# An antibody Fv against an HTH cro/C1-type protein

The target was an HTH cro/C1-type domain-containing protein from Spirochaetota, possibly just one domain of it. The site comprised helical surfaces and neighboring loops.

Target sequence: MKRDEYEREIIDNIRMYRQARGLTQEELGRRCNMPTGYIGGIETYKRFPKVKNLRRIAEGLEIDIAYLMSPKVAERVLEVSDVVEGINKHVRSYLDTYLKPQETDSDPPQK

Starting Fv, heavy and light chains: VH: QVQLQQPGAEVVKPGASVRLSCKASGYTFTSHKMNWVKQRPGQGLEWIGNINPKNGETNHNEKFKSKATLTADTSSSTAYMQLSSLTSDDSAVYYCARQNRAIQAMVYWGQGTTLTVSS VL: DVQMTQSPASLSVSVGETVTITCRASENVNGALAWYQQKQGKSPQLLVYAASNLLAGVPSRFSGSGSGTQYSLKINSLQSEDFGSYYCQHPRNDPWTFGSGTKLEIK

Structure prediction before any mutation:
């Protein structure tokens, strides 16, 4: 996973959901109790919010944080719980692969 | 698949009331607001209001607040709009449309019910 | 309440032409604007949300743009299936407001 690509996708979602609600960056920052310019710095890709602040941004947008983490899910019918479960399965599978030794080709394939 | 099913047509007399239905399927009915939209012949779209089926809360366009009563039956996954004191101005197509809260737009629409108020 | 003014009210064009429909809001809506298409006898269909985001499955000849109080829907290389009415819509803070509409007629 490339950090910059994933973080840019999350930031693009923040901008889209903010614009969908007609909020300025300043208005969203006030909803989230953020310093002046904080949302602007995020949306120009100059910084990425810590997980705690990402959750507060989702709350200020009145959406589940899963929508920020999974671009294009917002256009679908899926229940938020289904989206979260799908993300958790992917993350868990990736971490299992990442934590295994690089040369464990003697093990049977995992499903 | 999300589907919103509405009766095709209703014919009623002036002064009566009518209850229009919108039966939802393919999603969790209580998780999304339902909107109602009016369109008179040859005219544009007017938002009437919406209902949150989870708690029954409604919002109305002020123009329609005394005309339209919005309800929802979670056991049948059906939203209802009752129109009272019908006049010829109420003759229109009425759509239900599910709000996508995340993108703030109506992605799924019923086919509309054509209401004719005729003496 | 935010009021939405669309122009033109109607337009007759040939297949293959490029069309631009505009929507002016009475106040800054900060990108909170959607576009809907309504073909004759059919329900409205969402095309664009948040000013410029094309809904999945909508042909790429459609595009939305704008900021502040002025927004546009552009249709490149018009197809015969594109005739009908087009509505902009602002979803901020109930009531949701539709524009007056633009009827697009194919010659």
């Amino acid at each position: 996973m490339k950090r910059d690509e994933y973080e840019r996708e999350i930031i693009d979602n923040i901008r889209m959901y903010r614009q969908a609600r007609g909020l300025t960056q300043e208005e969203l920052g006030r909803r989230c109790n953020m310093p002046t310019g904080y949302i602007g710095g995020i949306e120009t890709y100059k910084r990425f919010p810590k997980v705690k602040n990402l959750r507060r941004i989702a709350e200020g947008l009145e959406i589940d944080i899963a929508y920020l983490m999974s671009p294009k899910v917002a256009e679908r019918v899926l229940e938020v719980s289904d989206v979260v479960e799908g993300i958790n399965k992917h993350v868990r599978s990736y971490l299992d692969t990442y934590l295994k030794p690089q040369e464990t080709d003697s093990d049977p394939p995992q499903k | 698949q999300v589907q919103l099913q509405q009766p095709g047509a209703e014919v009623v007399k002036p002064g009566a009331s009518v209850r229009l239905s919108c039966k939802a399927s393919g999603y969790t009915f209580t998780s999304h607001k339902m909107n109602w939209v009016k369109q008179r012949p040859g005219q544009g779209l007017e938002w009437i209001g919406n209902i949150n089926p989870k708690n029954g809360e409604t919002n109305h366009n002020e123009k329609f607040k005394s005309k339209a009563t919005l309800t929802a039956d979670t056991s049948s996954s059906t939203a209802y709009m009752q129109l009272s004191s019908l006049t010829s101005d109420d003759s229109a197509v009425y759509y239900c449309a599910r709000q996508n809260r995340a993108i703030q737009a109506m992605v799924y629409w019923g086919q509309g019910t054509t209401l004719t108020v005729s003496s | 309440d935010v009021q939405m003014t669309q122009s033109p009210a109607s337009l007759s064009v040939s297949v293959g032409e490029t069309v631009t429909i505009t929507c002016r809001a009475s106040e800054n809506v900060n990108g909170a604007l959607a576009w809907y298409q309504q073909k004759q006898g059919k329900s409205p269909q969402l095309l664009v949300y948040a000013a410029s985001n094309l809904l999945a499955g909508v042909p790429s000849r459609f595009s939305g743009s704008g900021s502040g109080t002025q927004y546009s829907l552009k249709i490149n290389s018009l197809q015969s299936e594109d005739f009908g009415s087009y509505y902009c819509q602002h979803p901020r803070n109930d009531p949701w407001t539709f524009g007056s509409g633009t009827k697009l007629e194919i010659k």

Numbering is sequential along each chain, and binder residues are marked heavy or light to distinguish them from the target's. All structures and outcomes were computed, not measured in an assay. Each round compared a variant with the best design so far, called the parent sequence.

## Round 1: light G31I and light A50E

Light G31I with light A50E ranked far worse, leaving the parent sequence unchanged. Light A50, in CDR-L2, had rested against the target's M16, Q19 and A20, while light G31 only grazed Q19. The variant had no reliable pose, but either larger side chain may have crowded this helix.

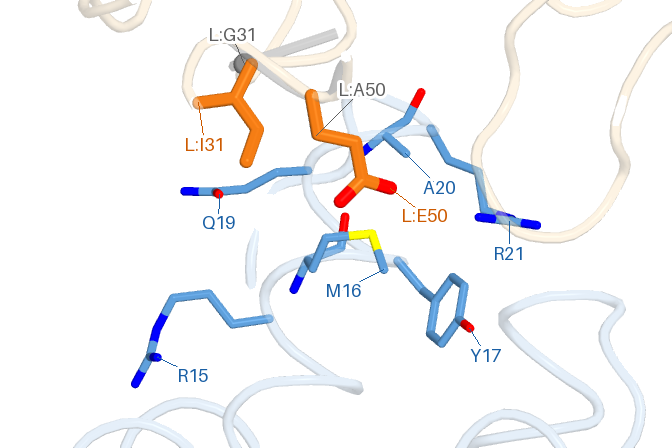
Light A50E and G31I laid onto the earlier pose near target M16, Q19 and A20, with old side chains gray, new ones orange and target residues blue. Here and below, any dashes link polar atoms that lie close in one sampled model; the discussion ignores those that don't recur across predictions.

## Round 2: heavy N100K and light A50F

The predicted effect of heavy N100K with light A50F was strongly negative. Heavy N100, in CDR-H3, had hydrogen-bonded to the backbone of A74. No dependable complex emerged, though lysine might have overreached that partner, and a phenyl ring might not have fitted where light A50's methyl group sat.

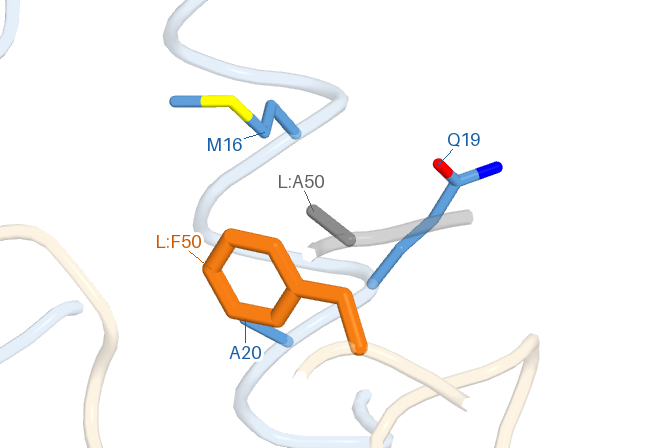
Light A50F beside target M16, Q19 and A20.

## Round 3: heavy R101P and light A32D

Heavy R101P with light A32D was computed to be highly unfavorable, and its pose was uncertain. Both original residues had made backbone hydrogen bonds, heavy R101 to R21 and light A32 to Q19, and heavy R101 also bonded to the E62 backbone. Proline could have distorted CDR-H3, while aspartate may have brought charge into a close backbone pairing.

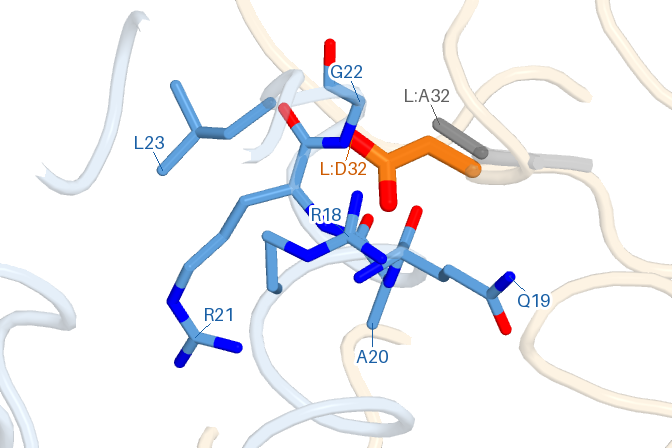
Light A32D laid onto the earlier pose near target Q19, A20 and R21.

## Round 4: heavy I103L and light Y49W

Heavy I103L with light Y49W ranked about level with the parent sequence and was not kept. The pose shifted. Heavy L103 gave up isoleucine's packing on M16 and A74, only brushing Y17 and A20. In the framework, light W49 lost tyrosine's hydrogen bond to E75 but covered M16, Y17 and A20. This packing and a new salt bridge from heavy R101 to E62 may have offset lost bonds to A74 and E79.

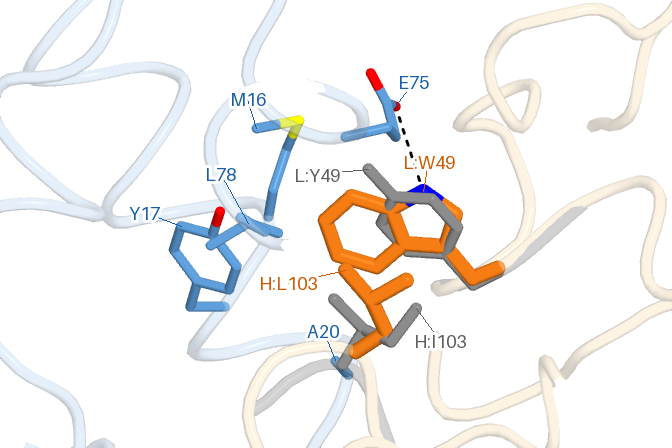
Light Y49W and heavy I103L near target M16, Y17, A20 and E75, with the old binder laid onto the new pose.

## Round 5: heavy S31A and light A50T

With heavy S31A and light A50T, the design ranked much worse and had no credible pose. Heavy S31 had made no lasting target contact, so suspicion fell on light 50. Every larger residue tried there had accompanied a steep decline, suggesting too little room even for threonine, although none was tested alone.

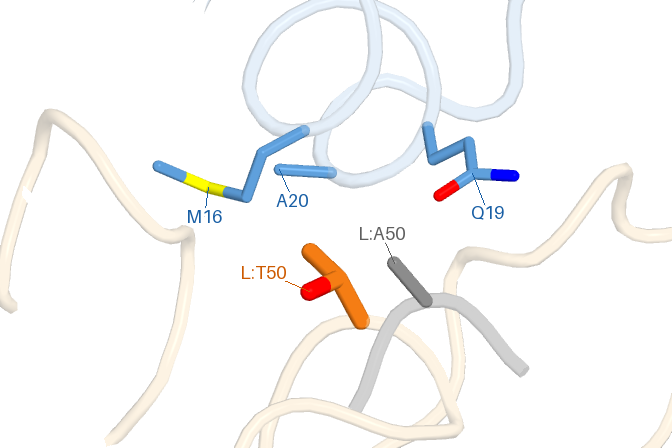
Light A50T beside target M16, Q19 and A20.

## Round 6: heavy I103F and light N30T

Heavy I103F with light N30T was predicted to bind far more weakly. Light N30, in CDR-L1, had lain against the loop residue G22 and hydrogen-bonded to its backbone. The shorter threonine may have missed that bond, but without a reliable pose its effect could not be separated from that of the ring at heavy 103.

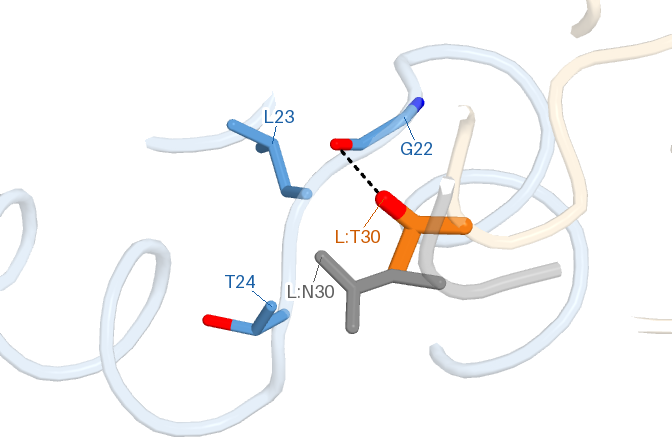
Light N30T near target G22, L23 and T24.

## Round 7: heavy A102Y and light A32F

Heavy A102Y with light A32F had a strongly negative predicted effect. Heavy A102 had touched Y17 and Y67 while its backbone bonded to R21. The variant could not be placed with confidence. Both alanines had lain close enough for backbone bonding, so either rigid ring might have held the partners apart.

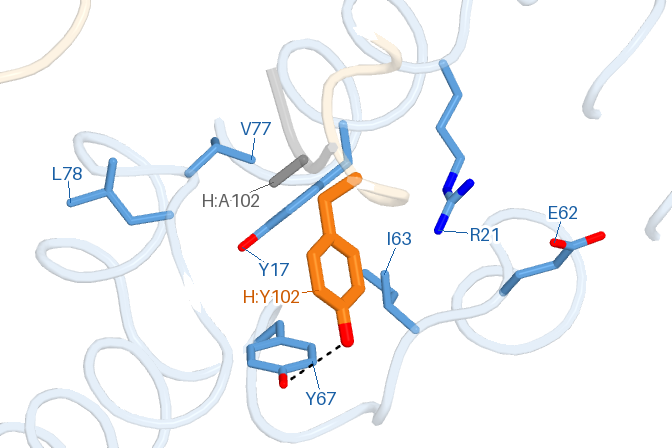
Heavy A102Y among target Y17, R21, I63 and Y67.

## Round 8: heavy S31N and heavy A102L

Heavy S31N with heavy A102L ranked better and became the parent sequence. Leucine kept alanine's contacts and extended to I63, A74 and V77, whereas heavy N31 merely skimmed E79. Nearby, heavy H32 met V77, and heavy R98 and heavy N100 gained bonds to the R76 and E75 backbones, though heavy R101 lost its bond to E62. Fuller hydrophobic packing by leucine was the likeliest explanation, but the substitutions were not separated.

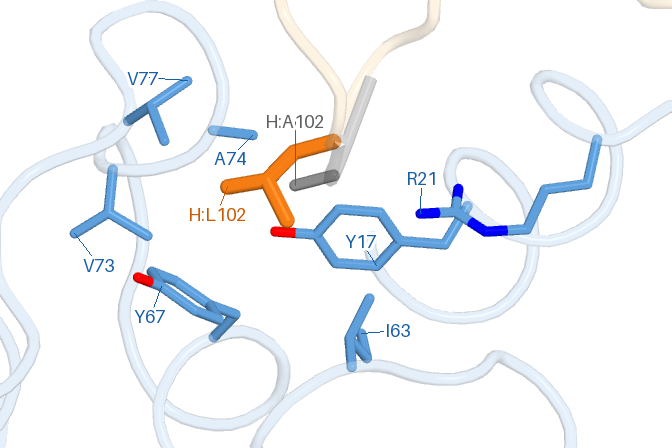
Heavy A102L among target Y17, R21, I63, Y67, A74 and V77.

## Round 9: heavy T28A and heavy N100F

Heavy T28A with heavy N100F was computed to be very unfavorable against the new parent sequence. Threonine had hydrogen-bonded to E79, and asparagine to the A74 and E75 backbones. Neither new side chain could do so. The pose moved, heavy F100 settled on L78, and heavy H32 and heavy L102 left V77. Nonpolar contact apparently did not replace the polar anchors.

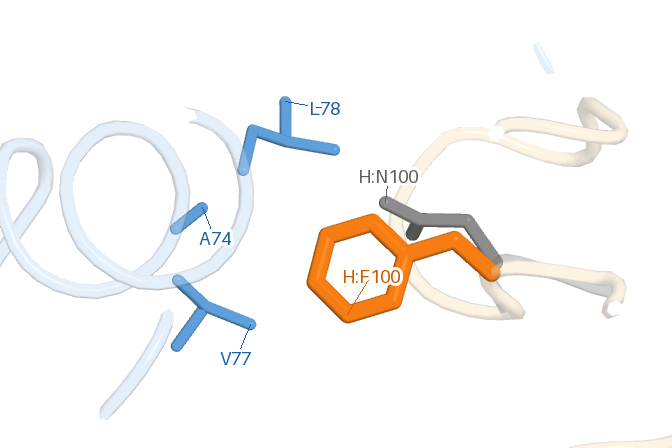
Heavy N100F near target A74, V77 and L78, with the old binder laid onto the new pose.

## Round 10: heavy H32R and light Y49L

Heavy H32R with light Y49L ranked far below the parent sequence, with no trustworthy pose. Heavy H32 had leaned on V77, a nonpolar partner perhaps ill-suited to arginine. Light Y49 had packed on M16 and E75 and bonded to the latter. Since the tryptophan variant had managed without that bond, losing the aromatic face may have mattered more.

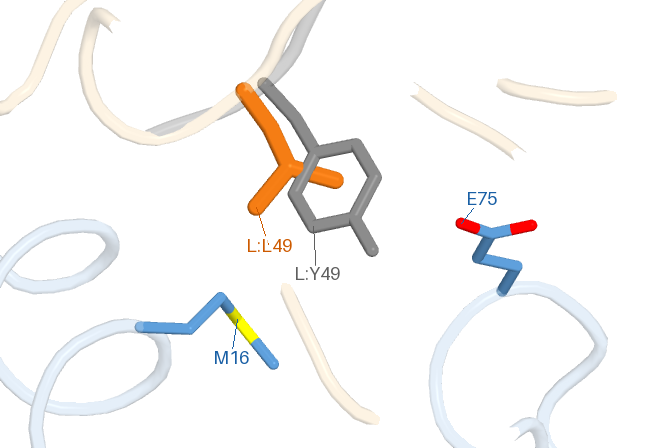
Light Y49L laid onto the earlier pose beside target M16 and E75.

## Round 11: heavy R101K and light Y49E

The predicted effect of heavy R101K with light Y49E was sharply negative, and no convincing pose formed. Heavy R101 had bonded to Y67 and, through its backbone, to R21. Lysine retained the charge but not arginine's hydrogen-bonding geometry. Glutamate at light 49 removed the ring and may also have been repelled by E75.

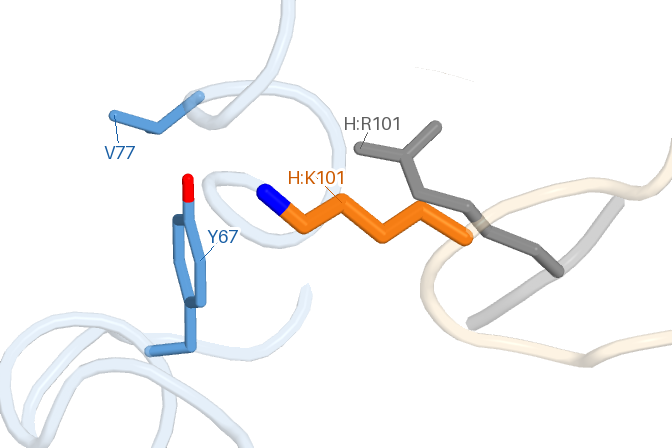
Heavy R101K near target Y67 and V77.

## Round 12: heavy L102I and light N30F

Heavy L102I with light N30F was predicted to bind much more weakly, with its placement unresolved. Isoleucine branches closer to the backbone and may have fitted leucine's hydrophobic patch poorly. However, phenylalanine at light 30 could not reproduce asparagine's side-chain hydrogen bonding at G22, so the result did not rule out isoleucine.

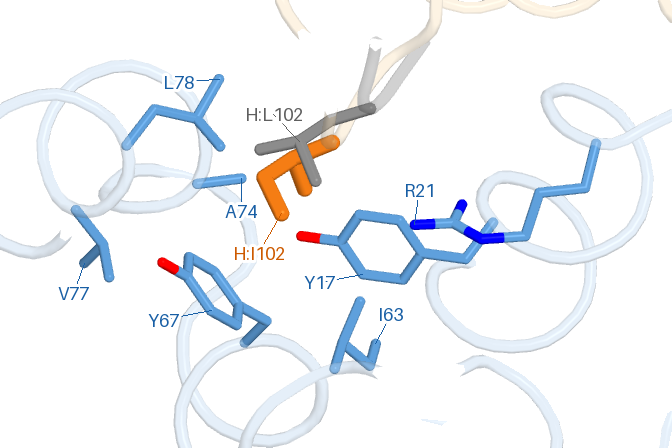
Heavy L102I among target Y17, I63, Y67, A74 and V77.

## Round 13: heavy R98F and heavy I103Y

Heavy R98F with heavy I103Y ranked worse. Heavy F98 lost arginine's bond to the R76 backbone and found no stable partner. Heavy Y103 still packed on M16 and A74 but exchanged E75 for V73. Heavy N100 also lost its bonds to A74 and E75, suggesting that the substitutions had unsettled CDR-H3.

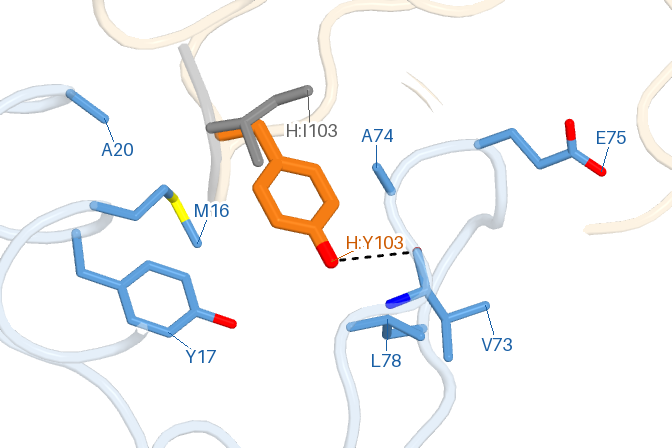
Heavy I103Y near target M16, V73, A74 and E75.

## Round 14: heavy I103F and heavy Y108D

Heavy I103F with heavy Y108D was computed to be unfavorable. Heavy F103 kept M16 and E75 but left A74, and heavy D108 lost tyrosine's faint contact with R76. Heavy N100 again lost its A74 bond, and heavy R98 its R76 bond. A ring at heavy 103 may have been too bulky, consistent with all the aromatic variants there.

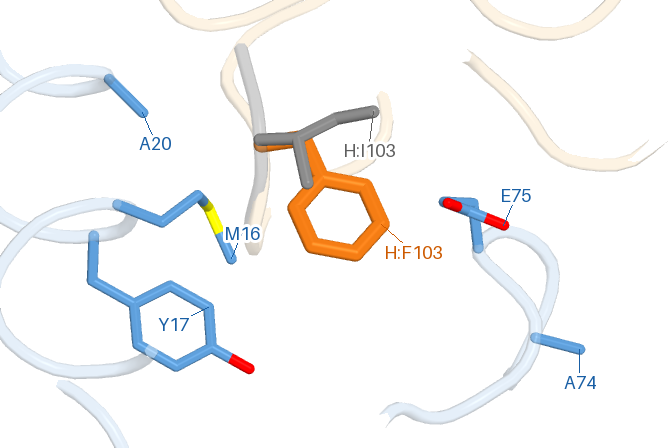
Heavy I103F near target M16, A74 and E75.

## Round 15: light G31S and light N53D

Light G31S with light N53D had a negative predicted effect. Light S31 packed on Q19 more fully than glycine had, and light D53 kept asparagine's contact with M16 while adding a salt bridge to R15. Heavy R98 lost its bond to R76, but the contacts did not clearly explain the decline.

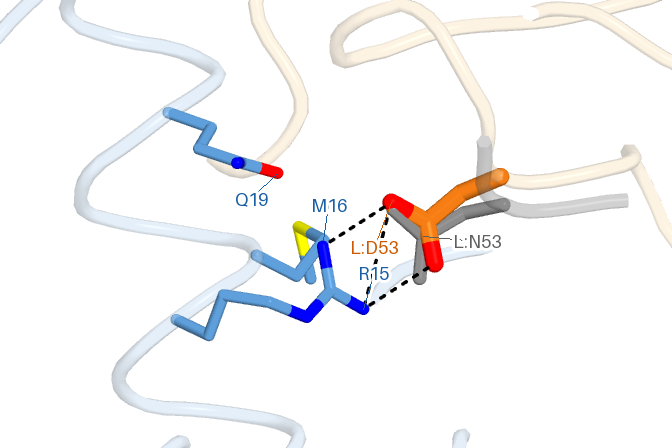
Light N53D beside target R15, M16 and Q19.

## Round 16: heavy H32Q and light P91S

Heavy H32Q with light P91S ranked better, and both substitutions were kept. Heavy Q32, in CDR-H1, packed on L78 where histidine had met V77. Light S91, like proline, scarcely reached A20, but neighboring light R92 gained packing and a hydrogen bond at G22. Removing proline may have freed CDR-L3 to approach that loop, although neither substitution was isolated. Heavy R98 lost its R76 bond here too, so that bond was evidently dispensable.

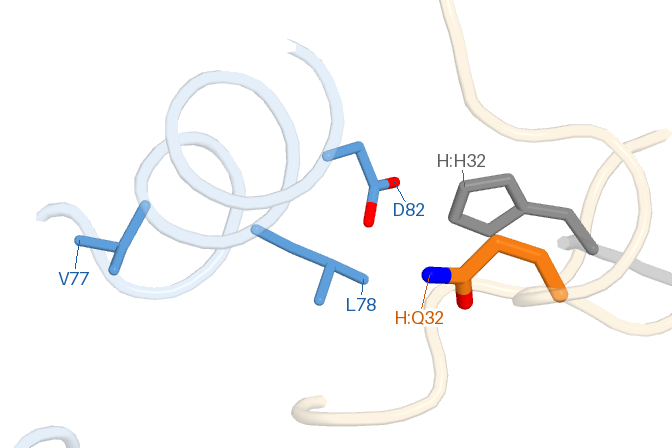
Heavy H32Q near target V77, L78 and D82.

## The resulting design

The best design carried heavy S31N, H32Q and A102L with light P91S. It ranked far better than the start, and its predicted interface was moderately confident.

Final sequence: VH: QVQLQQPGAEVVKPGASVRLSCKASGYTFTNQKMNWVKQRPGQGLEWIGNINPKNGETNHNEKFKSKATLTADTSSSTAYMQLSSLTSDDSAVYYCARQNRLIQAMVYWGQGTTLTVSS VL: DVQMTQSPASLSVSVGETVTITCRASENVNGALAWYQQKQGKSPQLLVYAASNLLAGVPSRFSGSGSGTQYSLKINSLQSEDFGSYYCQHSRNDPWTFGSGTKLEIK

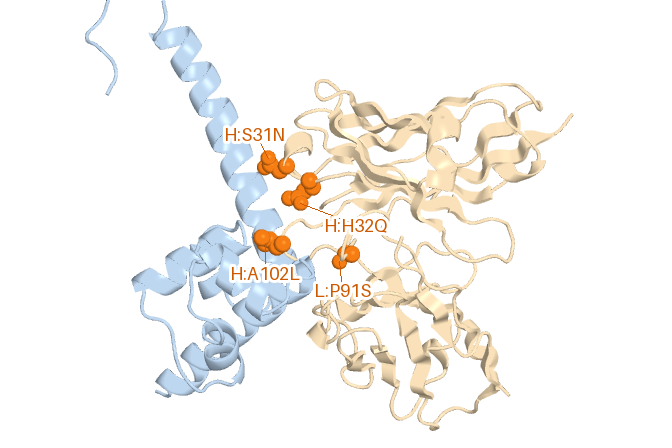
The whole complex, with the target pale blue, the binder pale orange and side chains that differ from the start as orange spheres.

## What the target wanted from a binder

The predictions favored a hydrophobic CDR-H3 tip, with leucine at heavy 102 against Y17, Y67, A74 and L78, and an aliphatic residue at heavy 103, where isoleucine met M16. Polar residues flanked it. Heavy N100 bonded to the E75 backbone, heavy R101 and heavy L102 held R21 through their backbones, and heavy Q32 lay on L78.

On the light chain, the predictions favored alanines at 32 and 50 against the helix bearing M16, Q19 and A20, an aromatic residue at 49, and asparagine at 30 for the G22 backbone. With serine at light 91, light R92 also reached G22. Salt bridges joined light R92 to E27 and heavy R98 to E79, though adding one to R15 had not produced a better design.

The changes to avoid were larger residues at light 31, 32 or 50, aromatic rings at heavy 100, 102 or 103, and loss of light N30, heavy R101 or the ring at light 49. Because every substitution was tested in a pair, these predicted preferences remained inferences, firmest where several variants agreed.